How does a small protein hold on to a surface where charged and polar side chains, content in water, lie beside hydrophobic groups and exposed backbone? That is the problem posed by our target, a bacterial cyclase, or possibly one domain of it. Our binder is an 82-residue minibinder.

Here is the target: MPRIVITHAVQDVDRWLWGKTERPAGLPGATEVTDLVALDGSRHAAVMFDIDDLEAFKALLSSVPPEMAAQAESHGVIMPMTVYVEA

And here is the starting design: SKPPAAVLFMILGPDKYGLRVGDKVREVTMPDSEFDKLVDEYNKDYAEIEKNRTGDPEEYRKKILKAGEKTLDKAIKIAEAQ

Folding the sequences together gives this model.
């Protein structure tokens, strides 16, 4: 299962962290979901996880469901997101 | 399902930012430090709304949109002063 890292700015770090329990449900096929915050305390965050179907995940990114977009907004995500995949 | 997004901030490039409030979308030019201040001010409004929320989703959305509109007006004024 390749590992994914998604990075983005956030409006507020605490708001992002309060979304921790909701976040796995918004990432179909993801396991080992881990939240990261910028070491320097700036408004940047990341989430990393293992994905069971990389091609399905790529398709999801190309056409993000409204529910996923709304959840990202509720957690204070500032667009855009940058996505990395394990090489 | 979650209600439609109300307030969205966007980073579009150096000194270039986007803000959507309900159906209104604006792209503005301002220094990064001014954008950070704008987000800080919105965060204070957001925190007060969360502190006082009653669980009524329509009331919550109305308050978030009002805060977003105030933030958008400030963003336009800051950008016009550049």

Every structure and every verdict on binding comes from a prediction, not a measurement.

At the start, the binder's opening loop lies along the target helix bearing Glu73. Its first strand runs beside the target's Ile78 and Met79, and its first helix faces the target's Gln11, Arg15 and Arg43. Each variant is made from the running best and compared with it.

## Lys2Asn + Ala5Lys

The prediction is that Lys2Asn + Ala5Lys greatly weakens binding. In the binder's opening loop, Lys2 forms a salt bridge with the target's Glu22 and rests against Ala70 and Gln71, while the binder's Ala5 meets the target's Glu73. Asparagine cannot keep that salt bridge, but the variant has no reliable placement, and we cannot divide the blame. We keep the starting design.

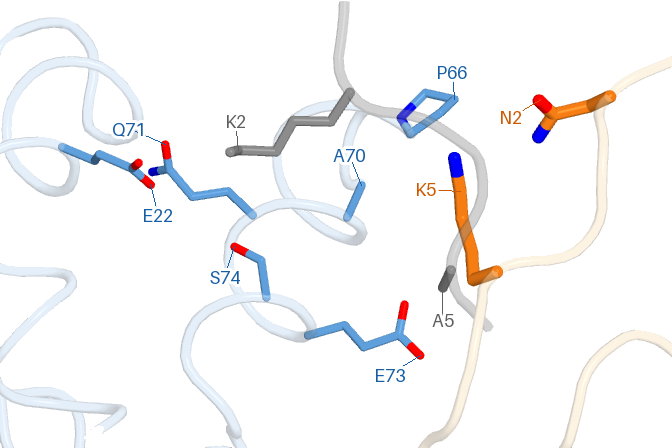
Lys2Asn + Ala5Lys on the earlier pose, with old side chains gray, new ones orange, and target residues, including Glu22 and Glu73, blue. Dashes in these pictures mark polar contacts in a single prediction; the text follows the consensus of the predictions, so the two can differ.

## Tyr46Phe

Relative to the running best, Tyr46Phe is likely neutral for binding. With or without its hydroxyl, this ring on the binder's first helix lies against the target's Arg15, so the hydroxyl seems dispensable here. The binder's Tyr42 also picks up a contact with the target's Gln11. The change is not kept.

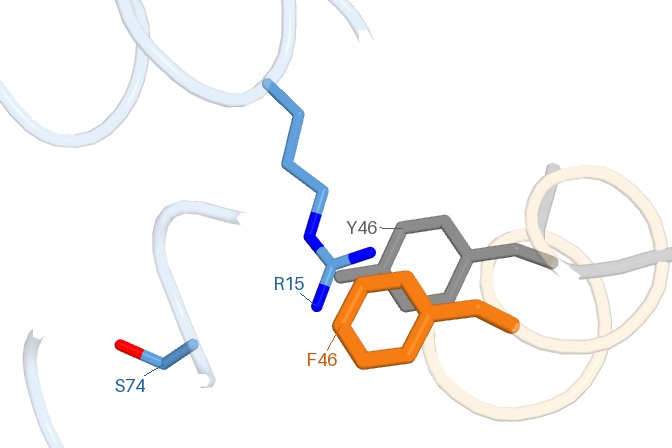
Tyr46Phe beside the target's Arg15 and Ser74.

## Ser1Arg

The binder bearing Ser1Arg is predicted to engage the target far less tightly than the running best does. Serine, at the tip of the binder, only grazes the target's Glu67. We might expect arginine to pair with that acid, yet no dependable complex emerges, and the contacts do not explain why.

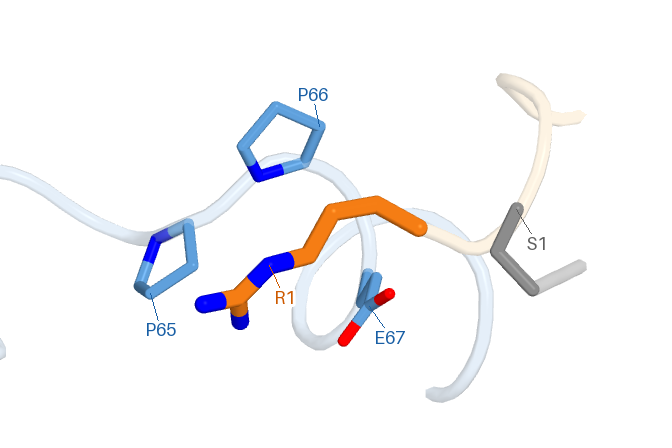
Ser1Arg on the earlier pose, near the target's Pro65, Pro66 and Glu67.

## Ile11Gln

Applied to the running best, Ile11Gln strongly disfavors predicted binding. Ile11, on the binder's first strand, rests against the target's Ile78 and shares a backbone hydrogen bond with Met79. With glutamine, the binder's position becomes uncertain. A polar amide is plausibly a poor partner for that hydrophobic surface.

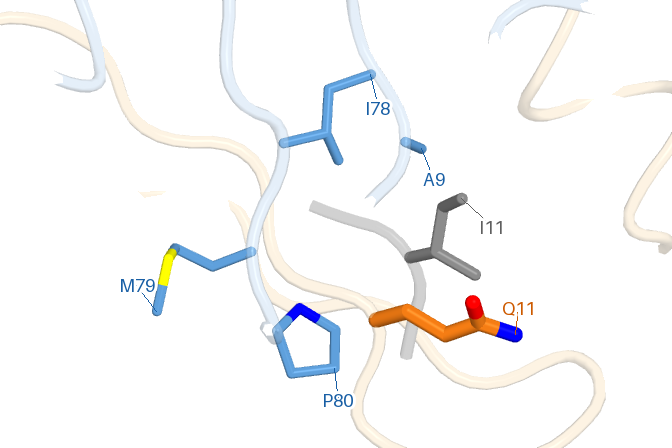
Ile11Gln among the target's Ala9, Ile78, Met79 and Pro80.

## Ala5Leu + Phe9Asp

For Ala5Leu + Phe9Asp, the computed verdict is a large loss. The binder's Ala5 sits against the target's Glu73. On the binder's strand, Phe9 contacts the target's Gln11 and Ile78 and pairs its backbone with Met79. The variant finds no convincing fit. Putting a charge where a ring meets Ile78 looks costly, although the bulkier leucine may contribute too.

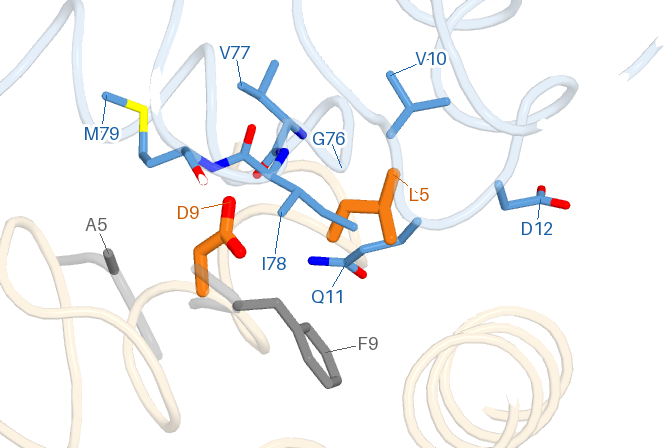
Ala5Leu + Phe9Asp on the earlier pose, with the target's Gln11, Ile78 and Met79.

## Pro3Val + Pro4Ala

The expectation is that Pro3Val + Pro4Ala strengthens binding. In the binder's opening loop, valine brushes the target's Ala70 just as proline does, and position 4 has no lasting contact before or after. So the contacts do not explain the gain. Proline restricts the backbone, and perhaps removing one or both lets the loop settle differently. This becomes the running best.

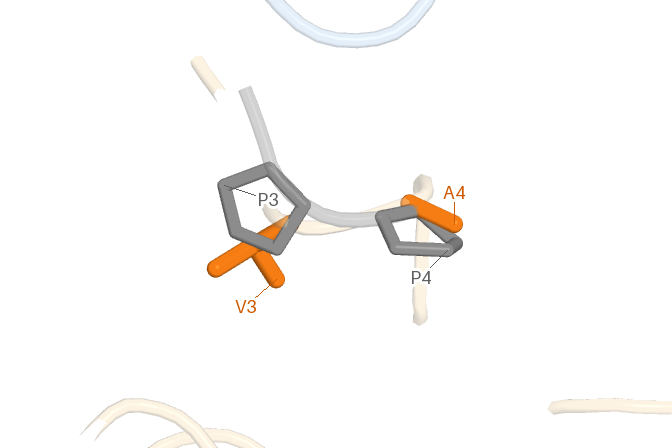
Pro3Val + Pro4Ala, with no target residue near enough to show.

## Leu8Phe

Leu8Phe is likely very detrimental to binding, relative to our new running best. Leu8, on the binder's strand, nestles against the target's Met79. Phenylalanine is also hydrophobic, yet it leaves the complex poorly defined. I infer that shape matters here, and that a broad, rigid ring fits less well than leucine.

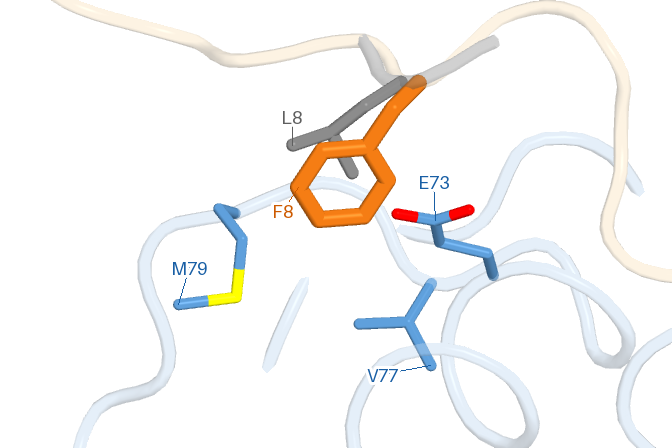
Leu8Phe beside the target's Glu73, Val77 and Met79.

## Leu8Glu

With Leu8Glu, the binder is modelled as holding the target far less tightly than the running best does. An acid replaces the hydrophobic partner of the target's Met79, and no trustworthy arrangement results. Taken with phenylalanine, this suggests that position 8 needs both nonpolar chemistry and a suitable shape.

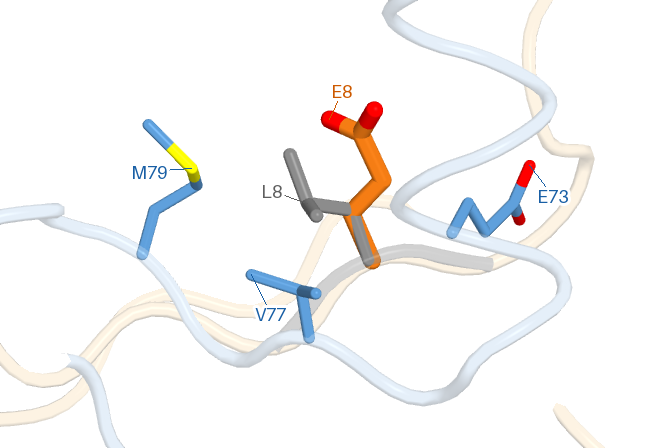
Leu8Glu on the earlier pose, with the target's Glu73, Val77 and Met79.

## Lys2Asn + Tyr46Phe

Made on the running best, Lys2Asn + Tyr46Phe heavily disfavors computed binding. By now the binder's Lys2 has no persistent target contact, while its Tyr46 still leans on the target's Arg15. The variant cannot be placed with confidence. Since Tyr46Phe alone is neutral in the starting design, we might suspect Lys2Asn, but the background differs and the contacts offer no explanation.

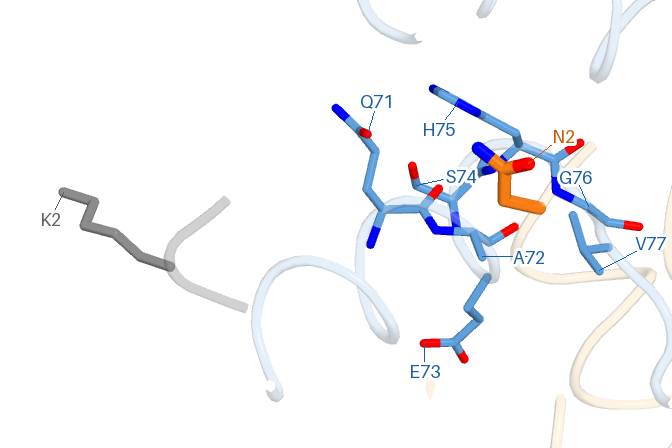
Lys2Asn on the earlier pose, near the target stretch from Gln71 to Val77.

## Lys2Asn + Glu50Gln

Now take Lys2Asn + Glu50Gln. The predicted verdict is a large loss. Neither Lys2 in the binder's loop nor Glu50 in its first helix holds a steady contact, yet making both into neutral amides leaves the docking uncertain. The contacts give us no reason to single out either change.

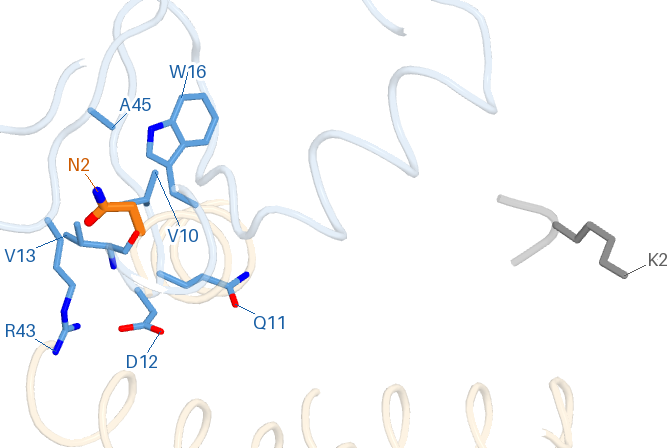
Lys2Asn on the earlier pose, with target residues including Gln11, Asp12 and Arg43.

## Val7Ile

The forecast is that Val7Ile sharply weakens binding. Val7, just ahead of the binder's strand, makes only glancing contact with the target's Glu73. With one extra methylene group, the binder has no assured position. Crowding is conceivable, but so slight a contact does not account for the loss.

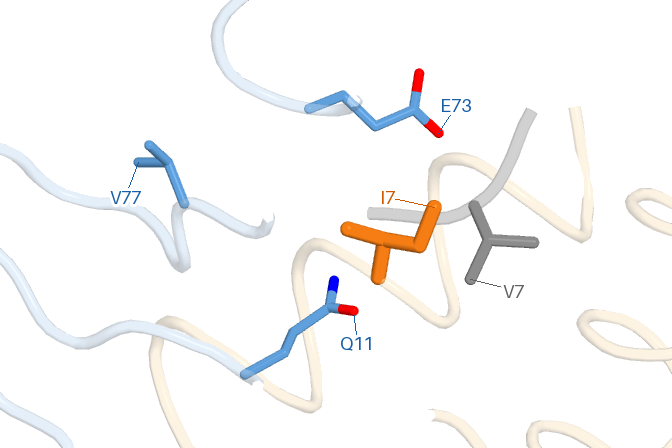
Val7Ile on the earlier pose, with the target's Gln11, Glu73 and Val77.

## Ile11Gly

Against the running best, Ile11Gly is expected to be very harmful to binding. Glycine removes the side chain that meets the target's Ile78, and no reliable complex remains. It could in principle keep the backbone hydrogen bond to Met79, but its flexibility may also loosen the binder's strand.

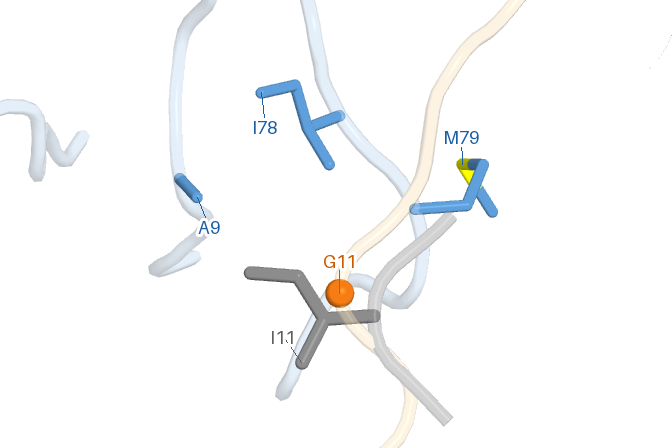
Ile11Gly on the earlier pose, beside the target's Ala9, Ile78 and Met79.

## Tyr42Leu

The binder carrying Tyr42Leu is predicted to grip much less tightly than the running best. Tyr42, on the first helix, lightly touches the target's Gln11 and Arg15. Leucine makes no lasting contact, and the binder adopts a different pose. A purely nonpolar side chain may have little to offer these polar neighbors.

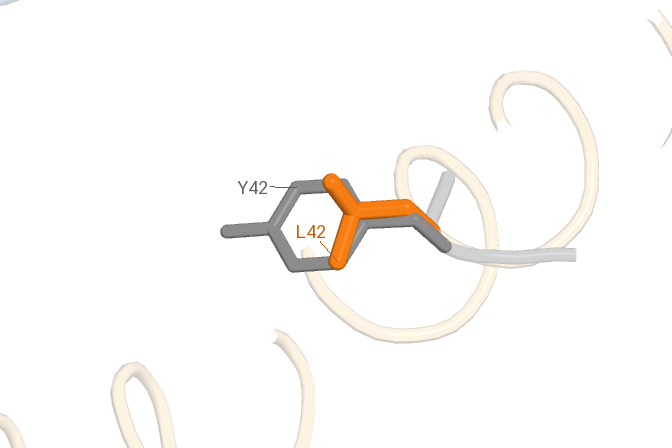
Tyr42Leu, with the old binder laid onto the new pose and no target residue close enough to draw.

## Val3Asn + Ile11Ala

Applied to the running best, Val3Asn + Ile11Ala disfavors modelled binding. Binder position 3 loses its light touch on the target's Ala70. Alanine at position 11 keeps the backbone hydrogen bond to the target's Met79 but gives up the contact with Ile78, and the pose shifts. Lost hydrophobic contact is a plausible cause, though we cannot separate the two changes.

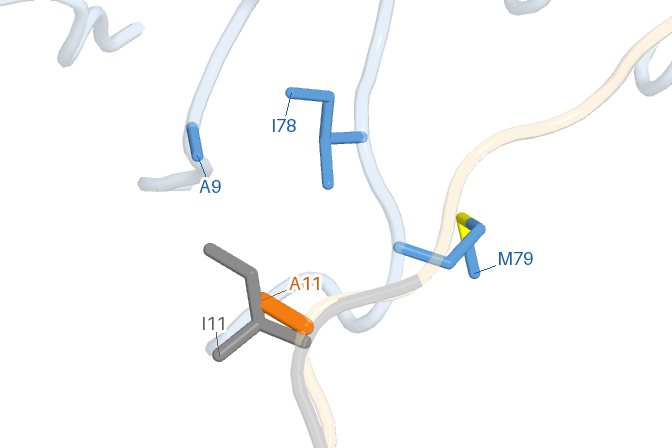
Ile11Ala beside the target's Ala9, Ile78 and Met79.

## Ile11Val

For Ile11Val, the computed verdict is a large loss. Valine suits a strand and is only one carbon smaller, yet the binder's placement becomes doubtful. Isoleucine may fit the target's Ile78 particularly well. Size alone cannot be the rule, because the variant containing the still smaller alanine suffers less.

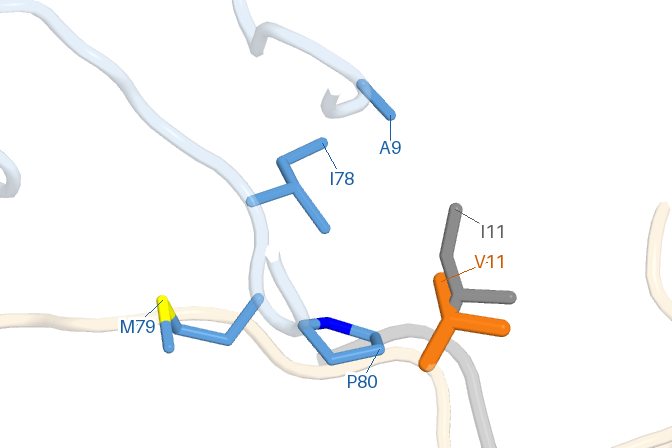
Ile11Val among the target's Ala9, Ile78, Met79 and Pro80.

## Asp36Pro + Tyr42Thr

The prediction is that Asp36Pro + Tyr42Thr greatly weakens binding. On the binder's first helix, the backbone of Asp36 hydrogen-bonds to the target's Arg43, and Tyr42 skims the target's Gln11 and Arg15. The variant has no clear bound arrangement. Proline can disrupt a helix and threonine is a poor helix former, so either could be responsible.

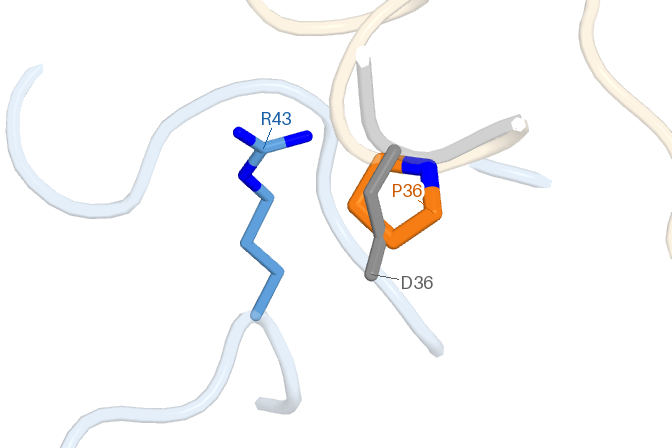
Asp36Pro on the earlier pose, beside the target's Arg43.

## Lys2Asn + Tyr42Asp

Relative to the running best, Lys2Asn + Tyr42Asp is predicted to be highly beneficial for binding. Binder position 2 has no steady contact either way, but Asp42 hydrogen-bonds to the target's Gln11, which tyrosine only brushes. A carboxylate is a good acceptor for an amide, though this comparison alone cannot assign the credit.

Elsewhere, the binder's Met10 and Val39 gain contacts with the target's Met79 and Ile78, respectively, and its Asp36 forms a salt bridge with the target's Arg43. Its Asn43 loses a hydrogen bond to the backbone of Gln11. We carry both changes forward.

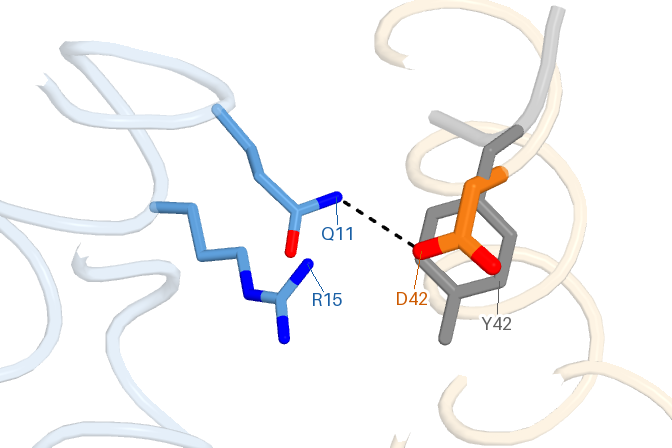
Tyr42Asp beside the target's Gln11 and Arg15.

## Tyr46Phe alongside Asp42

With Tyr46Phe added, the binder is predicted to engage the target more tightly than the running best does. Here Tyr46 lies against the target's Arg15 and hydrogen-bonds to the backbone of Ser74. Phenylalanine gives up that bond, keeps Arg15 and reaches the target's Trp18, which the binder's Glu50 now contacts too. In this background, losing the hydroxyl may let the ring settle against tryptophan. We keep the change.

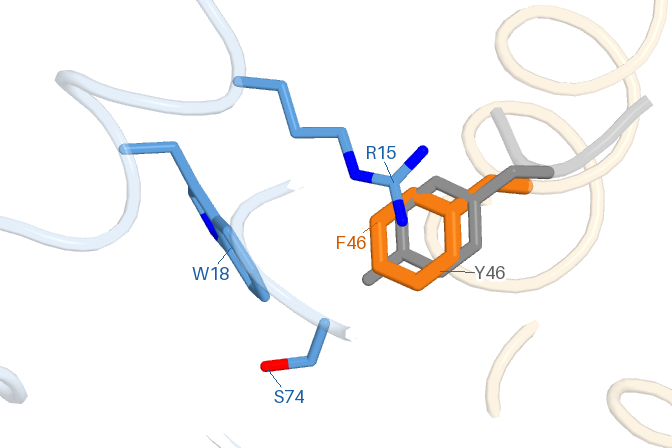
Tyr46Phe among the target's Arg15, Trp18 and Ser74.

## What this target wants

The best design overall is Lys2Asn + Pro3Val + Pro4Ala + Tyr42Asp + Tyr46Phe. Its predicted binding is far better than at the start, and its interface is modelled with confidence.

Here is its sequence: SNVAAAVLFMILGPDKYGLRVGDKVREVTMPDSEFDKLVDEDNKDFAEIEKNRTGDPEEYRKKILKAGEKTLDKAIKIAEAQ

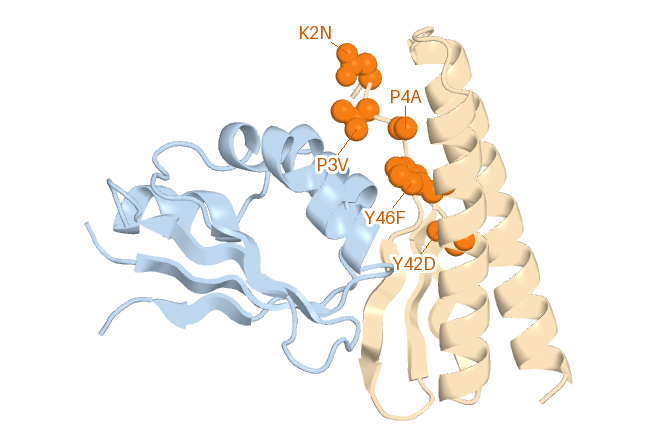
The whole final complex, with the target pale blue, the binder pale orange, and side chains that differ from the start as orange spheres.

The predictions favor a hydrophobic binder strand against the target's Ile78 and Met79. The binder's Phe9 and Ile11 cover Ile78 and pair their backbones with Met79, while its Leu8 and Met10 also lie against that methionine. Leucine at position 8 and isoleucine at position 11 outperform every replacement tried.

On the binder's helix, they favor aspartate at position 42, facing the target's Gln11. Notice that the final design differs from the poorly rated Lys2Asn + Tyr46Phe variant only by Tyr42Asp, which isolates its value in that background. With Asp42 present, they prefer phenylalanine at position 46, against the target's Arg15 and Trp18. The binder's nonpolar Val39, acidic Asp40 and polar Asn43 meet the target's Ile78, Arg43 and Arg15, respectively, though no variant tests them. In the opening loop, valine and alanine together are preferred to the prolines at positions 3 and 4.

The predictions argue against charged or polar replacements on the strand's contact positions, leucine at position 42 and arginine at position 1. They also warn against assuming that a conservative change is safe: at positions 7 and 11, a single carbon more or less brings a large predicted loss.